# A nanobody against a bacterial DUF2442 domain: the site around Tyr9

## The site

Tyr9 is the most distinctive residue of this site: an aromatic side chain on a target strand, next to Pro10 and just along from Gln7 and Glu6. The target is a DUF2442 domain-containing protein from bacteria, and the binder is a nanobody. Every structure and ranking here comes from computation; no experiment stands behind any of them.

Target sequence: MIPKVEQVYPCDDYKIYLYFNDGKVKLYDASHLIEKGVFQKLKDKDFYKERCTVLNNTLAWDLSGNYDPTDCLDLDPLELYKNSIEVADPLEKARLM

Starting binder sequence: DVQLVESGGGLVQAGGSLRLSCAASGFRFSINVMYWGRQAPGKGREWVSGIRGLDGETAYASSVKGRFTISRDNAKNTLYLQMNNLKPEDTALYYCVKGAGGLGLRPIVDSEYNYWGQGTQVTVSS

Predicted starting complex, target first:
Amino acid sequence: MIPKVEQVYPCDDYKIYLYFNDGKVKLYDASHLIEKGVFQKLKDKDFYKERCTVLNNTLAWDLSGNYDPTDCLDLDPLELYKNSIEVADPLEKARLM
Amino acid sequence: DVQLVESGGGLVQAGGSLRLSCAASGFRFSINVMYWGRQAPGKGREWVSGIRGLDGETAYASSVKGRFTISRDNAKNTLYLQMNNLKPEDTALYYCVKGAGGLGLRPIVDSEYNYWGQGTQVTVSS
Repeated sequence: MIPKVEQVYPCDDYKIYLYFNDGKVKLYDASHLIEKGVFQKLKDKDFYKERCTVLNNTLAWDLSGNYDPTDCLDLDPLELYKNSIEVADPLEKARLM
Repeated sequence: DVQLVESGGGLVQAGGSLRLSCAASGFRFSINVMYWGRQAPGKGREWVSGIRGLDGETAYASSVKGRFTISRDNAKNTLYLQMNNLKPEDTALYYCVKGAGGLGLRPIVDSEYNYWGQGTQVTVSS
């Protein structure tokens, strides 16, 4: 079964919480992407945070400004699932805020 | 399957109040950004308000700010909209909306990745 991302939470340090359809929460480190080709747009932190979303059932950044799934920077959900570290749900910590 | 069932609409005099509810199921409600949208007769869909699941932050369209209050009860998977001091221009079909998975409090209204319920009618008479 291919994992699906349901929600993303980008942090200031290019670490991104990923909520998967199997209930797992994983932390993805995107800091190595920002030097690679089209992903250099992530150096713009407003773009990185404001355009970060779920498209094509995976972590993506919307290029179109209208959530067009054919005009985005997206990542392979299998690679995200394998290469991200399972972590505790940050919602449990943030609940007190 | 995502389900969003709105209720609480009705006919009300100008200056009155209504409380809308949205029962949500088929997804992890507590982590999603949720919205209220509306569509007045003969007009396009309009964002009204949003609330994040992760930190509870809210935002409102300028036309409703100070009069409407969005809230959520994550234990009951329920989204609310308290509407006070209603005006005839608030007359619309009101929709509960599940966000696409980003953190934005204002959705792109016509994105296919937002899920809209069937709506509940609010009619404000002058």

Numbering runs sequentially along each chain, not in an antibody scheme. In the starting model, binder Leu54 and Leu103 pack against target Tyr9, while binder Gly101 and Gly102 hydrogen-bond to the strand through their backbones. Binder Ile108 covers target Asn66 and Tyr67, and binder Tyr113 rests on target Leu55 and Pro69.

## CDR3 along the target strand

The first design combines p.Gly101Arg and p.Gly102Ser in the binder. Gly101 makes backbone hydrogen bonds to target Gln7 and Val8, and Gly102 makes one to Gln7. The pair ranks worse than the starting design, which remains the running best. The model finds no reliable placement for the variant, so its contacts cannot explain the result; added side-chain bulk where two glycines sat against the strand is a possible cause.

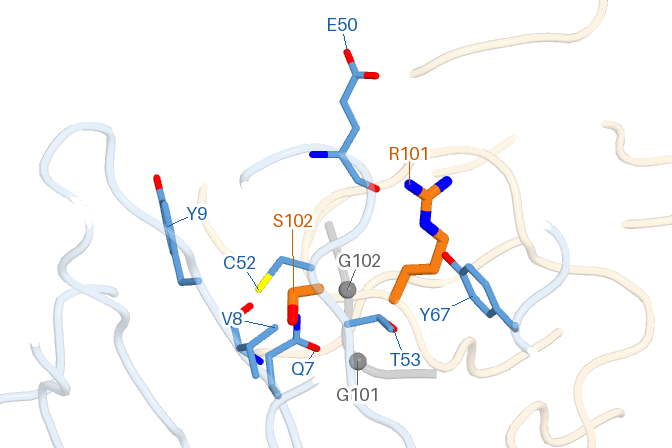
Binder p.Gly101Arg and p.Gly102Ser laid onto the earlier pose near target Gln7, Val8 and Thr53, with old side chains gray, new ones orange and target residues blue. Dashes in these pictures mark polar contacts in a single prediction; the text goes by what most predictions agree on, which may be fewer bonds.

Next come p.Leu103Ile and p.Tyr113Glu. Binder Leu103 packs on target Tyr9 and Pro10; binder Tyr113 packs on target Leu55 and Pro69. This design outperforms the starting one in silico by a wide margin, and both mutations are carried forward. Ile103 keeps the same two partners, Glu113 keeps only Leu55, and binder Gly102 gains a backbone hydrogen bond to target Thr53. That extra bond may help, but the contacts don't account for so large a gain or divide it between the mutations.

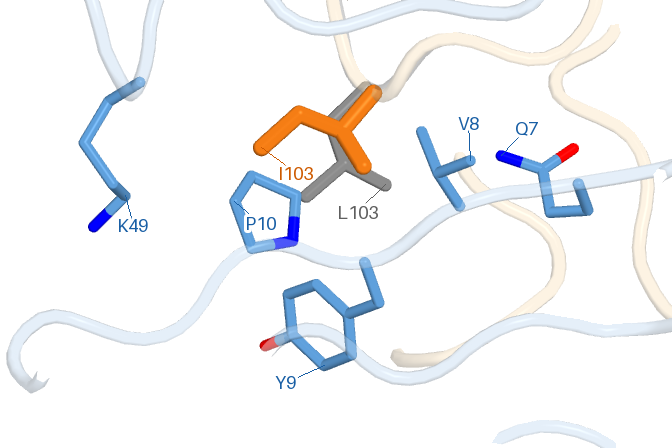
Binder p.Leu103Ile beside target Tyr9 and Pro10.

## CDR1 beside Glu6 and Gln7

In p.Asn32Phe, the outgoing binder asparagine only grazes target Gln7. The design ranks better and becomes the running best. Phe32 packs on target Glu6, and binder Leu54 trades target Tyr19 for Pro90. The likely reason is size: phenylalanine offers far more surface for packing than asparagine does.

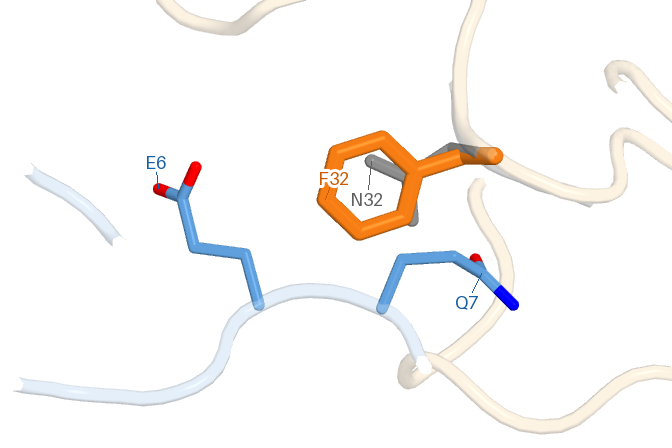
Binder p.Asn32Phe near target Glu6 and Gln7.

The same position is then changed by p.Phe32Glu, replacing the ring that packs on target Glu6. Alone, this mutation ranks far worse, so Phe32 stays. The new glutamate makes only glancing contact with target Glu6 and Gln7, and binder Gly102 loses its hydrogen bond to target Thr53. Placing one negative charge near another probably costs predicted affinity.

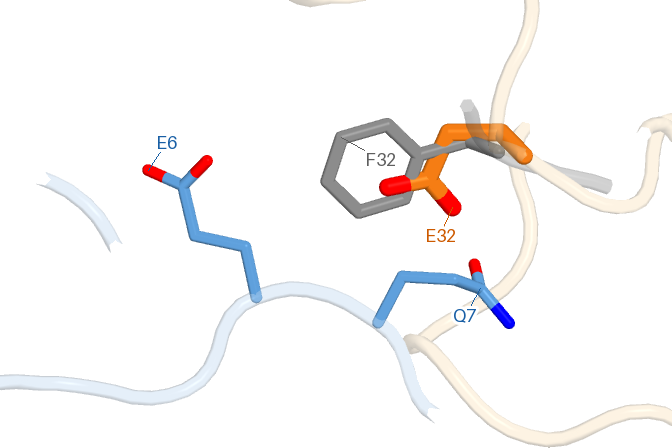
Binder p.Phe32Glu near target Glu6 and Gln7.

## Where CDR1 and CDR3 share the strand

The next design joins p.Ile31Leu to p.Gly102Pro. Binder Ile31 packs on target Gln7 and Tyr19, while binder Gly102 makes backbone hydrogen bonds to target Gln7 and Thr53. It underperforms the running best in silico by a wide margin and is dropped. No dependable pose emerges, so there are no new contacts to compare. Proline's rigid backbone, a poor substitute for flexible glycine, may be part of the problem.

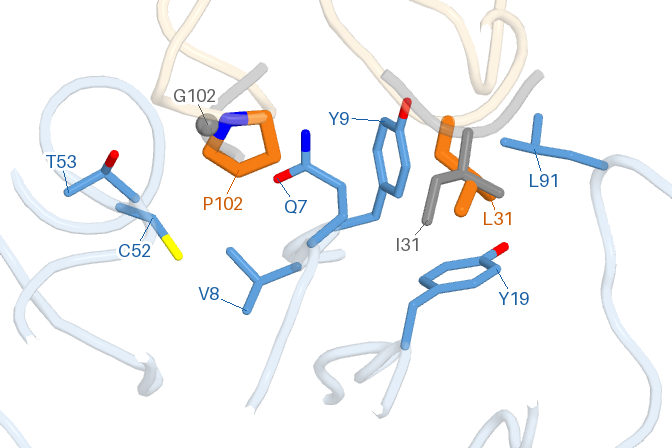
Binder p.Ile31Leu and p.Gly102Pro around target Gln7, Tyr19 and Thr53.

Binder Gly102 changes again in p.Gly102Met, paired with p.Ser111Leu; Ser111 lightly touches target Asn66 and Tyr67. The result ranks far worse, leaving the running best unchanged. Once more the model cannot place the binder with confidence. Methionine's bulk at a former glycine is a plausible cause, though Leu111 could also contribute.

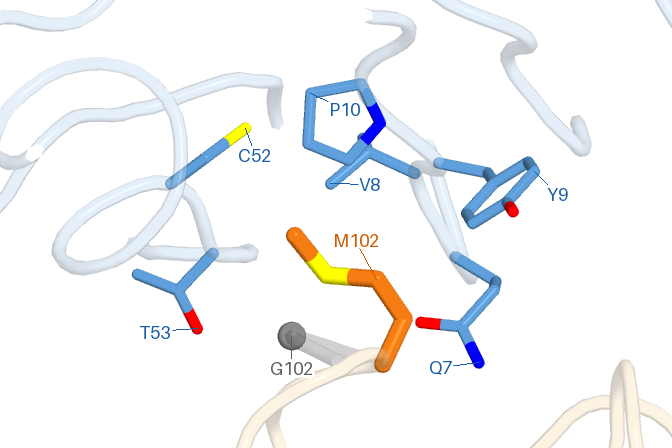
Binder p.Gly102Met near target Gln7, Tyr9 and Thr53.

The single mutation p.Val33His replaces a binder valine that just reaches target Gln7. It ranks far worse and is not kept. His33 touches Gln7 no more than valine did, but the surroundings shift: binder Gly101 loses its backbone bonds to target Gln7 and Val8, while binder Ile31 gains one to Gln7 and binder Leu54 swaps target Pro90 for Gln7 and Tyr19. A larger, more polar side chain may disturb the loops here.

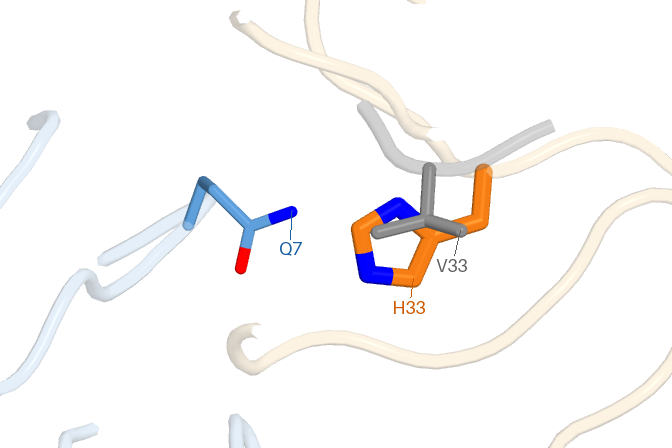
Binder p.Val33His near target Gln7.

Next, p.Arg28Lys accompanies p.Ser111Val. Binder Arg28 forms a salt bridge with target Glu6 and its side chain hydrogen-bonds to the backbone of target Phe20; Ser111 has only slight contact with Asn66 and Tyr67. This design falls far below the running best in silico, so both original residues remain. Lys28 pairs with target Asp89 instead, Val111 packs on target Tyr67, and binder Gly102 loses its bond to Thr53. Lysine keeps the positive charge but has fewer hydrogen-bonding groups than arginine, a likely but unisolated handicap.

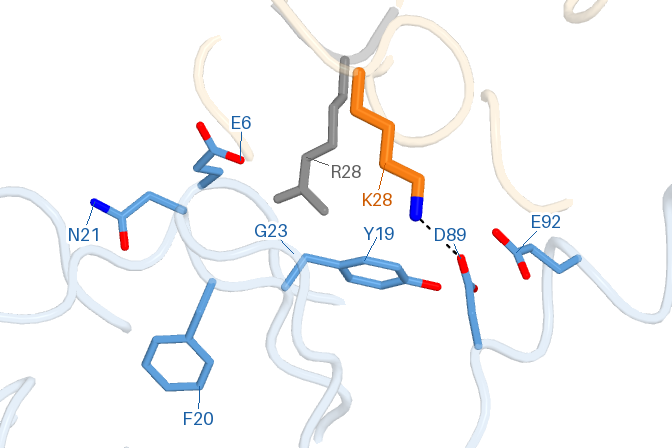
Binder p.Arg28Lys among target Glu6, Phe20 and Asp89.

## The Tyr67 loop and the CDR3 glycines

Here p.Ala100Arg is combined with p.Ile108Tyr. Binder Ala100 lightly touches target Glu6 and Val54, and binder Ile108 packs on target Asn66 and Tyr67. The design ranks worse and is set aside. Arg100 packs on Tyr67, while Tyr108 hydrogen-bonds to target Asp62 and packs on Gly65 and Tyr67. Binder Asp55 also gains a hydrogen bond to target Tyr9, but Gly102 loses Thr53 and Glu113 loses Leu55. The new polar contacts apparently don't make up for those losses.

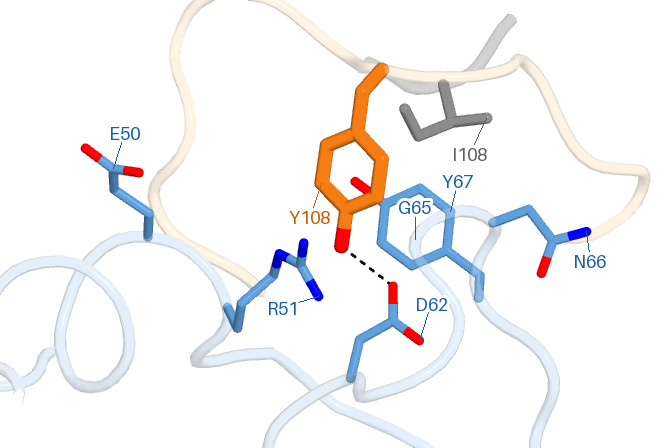
Binder p.Ile108Tyr near target Asp62, Gly65 and Tyr67.

In the pair p.Gly53Ala and p.Gly101Leu, the first binder glycine barely reaches target Leu91 and the second holds backbone bonds to target Gln7 and Val8. The pair ranks far worse, and the running best stands. The binder has no trustworthy placement, so the contacts offer no explanation. Leucine's bulk at position 101 is a reasonable suspect, but Ala53 is not cleared.

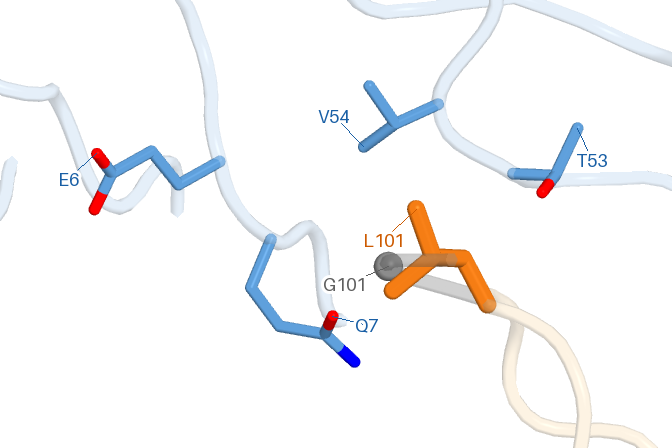
Binder p.Gly101Leu near target Glu6, Gln7 and Thr53.

A smaller replacement, p.Gly101Ser, arrives with p.Leu54Val; binder Leu54 packs on target Tyr9, Pro90 and Leu91. It also ranks far worse and is discarded. Ser101 gains several contacts: its side chain bonds to the backbone of target Glu6, its backbone bonds to Thr53, and it packs on Gln7 and Val54. Val54, however, keeps only Tyr9, and binder Glu113 releases target Leu55. The shorter valine's lost packing may matter, though the pairing leaves this open.

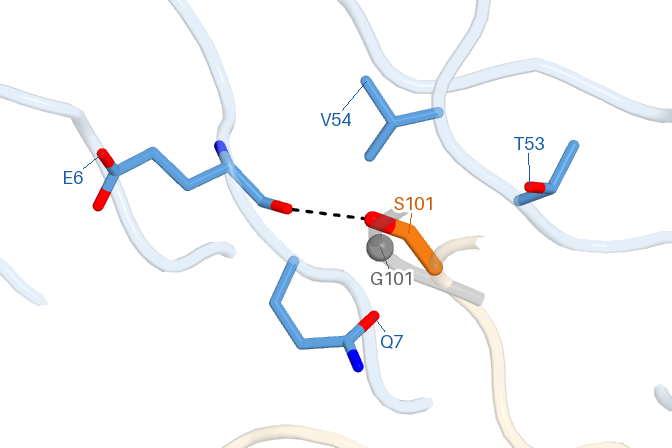
Binder p.Gly101Ser near target Glu6, Gln7, Thr53 and Val54.

Leucine returns in p.Gly101Leu, now with p.Phe32Leu, which replaces the ring packed on target Glu6. The design underperforms far below the running best in silico, so Phe32 and Gly101 persist. Again no firm pose results. Bulk at position 101 is consistent with the outcome, but the loss of the aromatic ring cannot be separated from it.

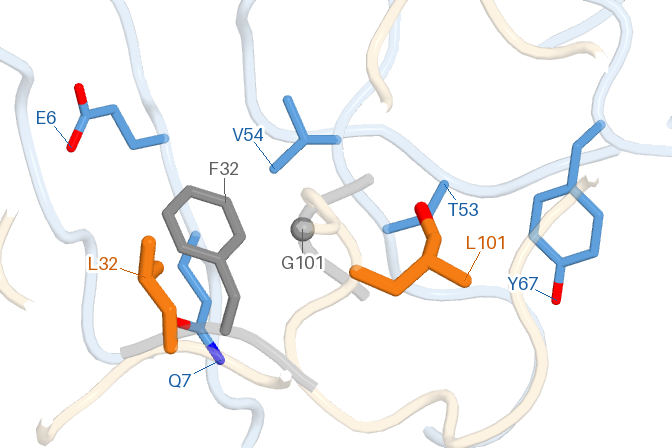
Binder p.Gly101Leu and p.Phe32Leu near target Glu6, Gln7 and Thr53.

## The acidic stretch at Asp89 and Glu92

The design with p.Ser30Arg and p.Pro107Ala changes a binder serine that grazes target Leu91 and a binder proline with no steady target contact. It ranks better, and both mutations join the running best. Arg30 forms salt bridges with target Asp89 and Glu92, whereas Ala107 still touches nothing steadily. Opposite charges offer the simplest explanation, although Ala107 has not been tested alone.

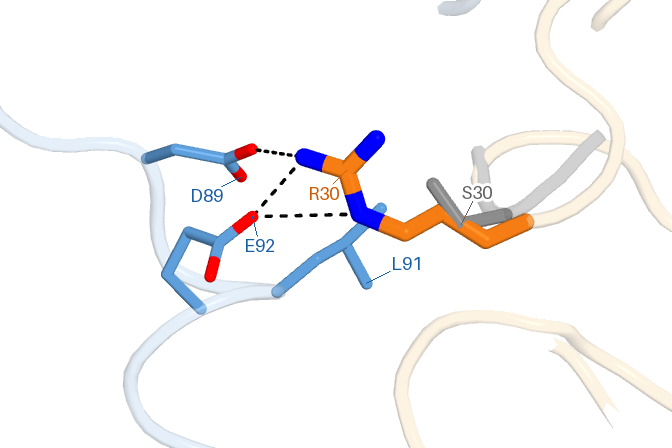
Binder p.Ser30Arg near target Asp89, Leu91 and Glu92.

With p.Phe32Ser and p.Gly102Ser, the binder gives up its ring on target Glu6 and alters the glycine bonded to target Gln7 and Thr53. The outcome is far worse, and neither serine is retained. Ser102 preserves both backbone bonds and also packs on Thr53 and Tyr67, while binder Ser111 gains a side-chain bond to the backbone of target Asn66. Ser32 merely brushes Gln7, so the lost aromatic packing is a likely contributor.

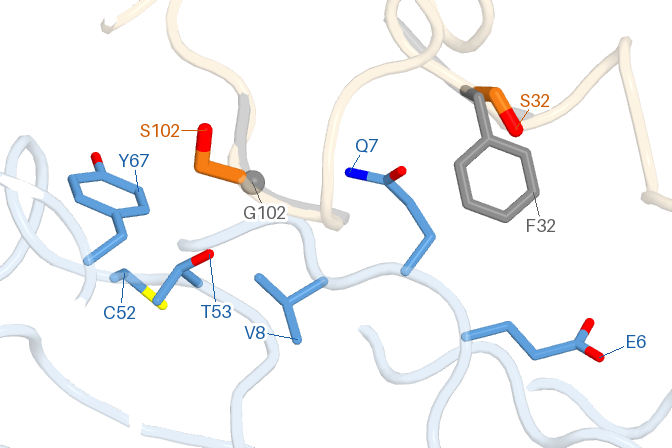
Binder p.Gly102Ser and p.Phe32Ser near target Glu6, Gln7, Thr53 and Tyr67.

The next pair is p.Phe32Leu and p.Ile103Leu; binder Ile103 sits on target Tyr9 and Pro10. It ranks far worse than the running best, which keeps Phe32 and Ile103. Leu103 holds the same partners, Leu32 moves from Glu6 to Gln7, and Arg30 additionally packs on target Leu91. Leucine's smaller, nonaromatic side chain may be a weaker replacement at position 32, but the contacts don't explain the size of the drop.

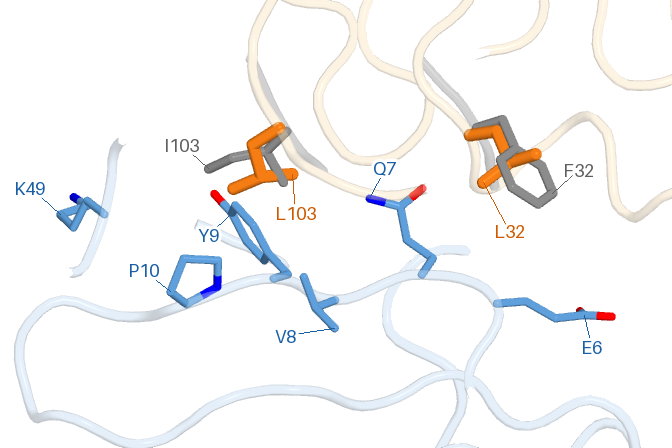
Binder p.Ile103Leu and p.Phe32Leu near target Glu6, Gln7, Tyr9 and Pro10.

## From Tyr67 to Leu91 and Glu50

The single mutation p.Ile108Leu alters the binder residue packed on target Asn66 and Tyr67. It ranks level with the running best, which therefore keeps isoleucine. Leu108 packs on the same two residues, as might be expected from two hydrophobic side chains of equal size.

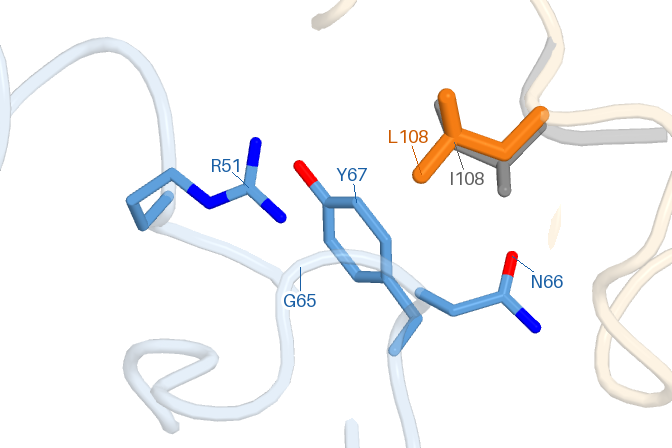
Binder p.Ile108Leu near target Asn66 and Tyr67.

Then p.Gly53Pro is joined by p.Gly104Arg. Binder Gly53 skims target Leu91, and Gly104 has no steady contact. This design outperforms the running best in silico and replaces it. Pro53 packs on target Tyr9 and Leu91, and Arg104 forms a salt bridge with target Glu50. Phe32 also reaches Gln7, Ala100 packs on Tyr67, and Ile31 gains a backbone bond to Gln7, even as Gly101 loses its bonds to Gln7 and Val8 and Leu54 leaves Tyr9. New hydrophobic and charged contacts probably outweigh the losses, with the credit shared.

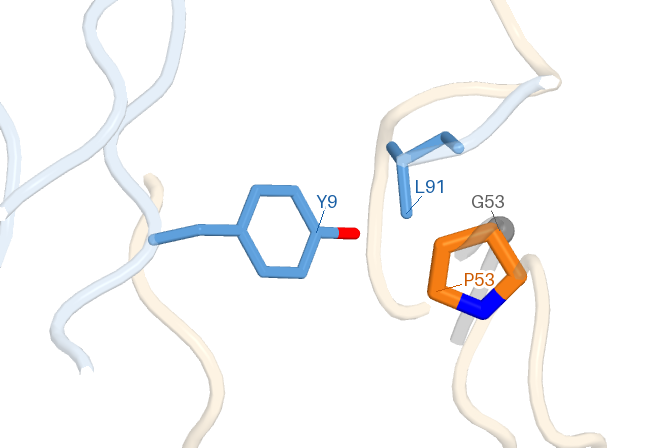
Binder p.Gly53Pro near target Tyr9 and Leu91.

Both arginines change in p.Arg30Lys and p.Arg104Tyr. Arg30 bridges target Asp89 and Glu92; Arg104 bridges target Glu50. The design ranks far worse, so both arginines stay. Lys30 keeps Glu92 but loses Asp89 and lies close to target Arg95, a like charge. Tyr104 packs on Glu50 without a salt bridge, while Leu54 gains Tyr9 and Pro90. Weaker charge pairing is the likely cause, though the two changes cannot be separated.

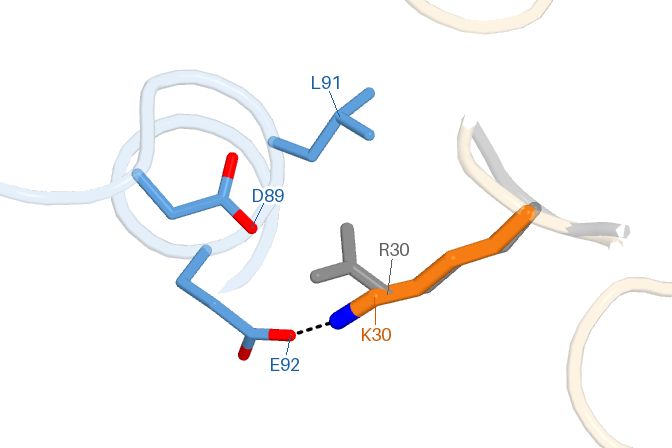
Binder p.Arg30Lys near target Asp89, Leu91 and Glu92.

## The resulting complex

The overall best is the design that introduced Pro53 and Arg104. It also carries Arg30, Phe32, Ile103, Ala107 and Glu113, and it ranks far better than the starting design, with a confidently predicted interface.

Final binder sequence: DVQLVESGGGLVQAGGSLRLSCAASGFRFRIFVMYWGRQAPGKGREWVSGIRPLDGETAYASSVKGRFTISRDNAKNTLYLQMNNLKPEDTALYYCVKGAGGIRLRAIVDSEENYWGQGTQVTVSS

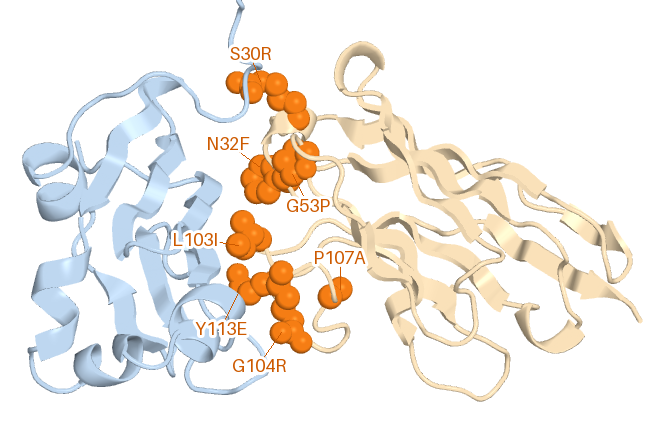
The whole final complex, with the target pale blue, the binder pale orange and the side chains that differ from the start shown as orange spheres.

## What this target wants from a binder

The predictions favor a hydrophobic center ringed by positive charge. Around target Tyr9, Pro10 and Leu91, they favor Ile103, Pro53 and Leu54. Against Glu6 and Gln7, Phe32 is the clearest preference: glutamate fails there alone, and leucine and serine fail in combinations. Val33 is also best left alone, since histidine ranks far worse by itself.

Arginine suits the acidic rim, with Arg28 facing Glu6, Arg30 facing Asp89 and Glu92, and Arg104 facing Glu50. Lysine looks like a poor substitute at positions 28 and 30, though it was tried only alongside other changes.

Keep glycine at 101 and 102. Every replacement there ranks worse, although always as part of a pair. At position 108, near Asn66 and Tyr67, isoleucine and leucine serve equally well. Glu113 belongs to a strongly favored pair, but its own contribution remains unknown.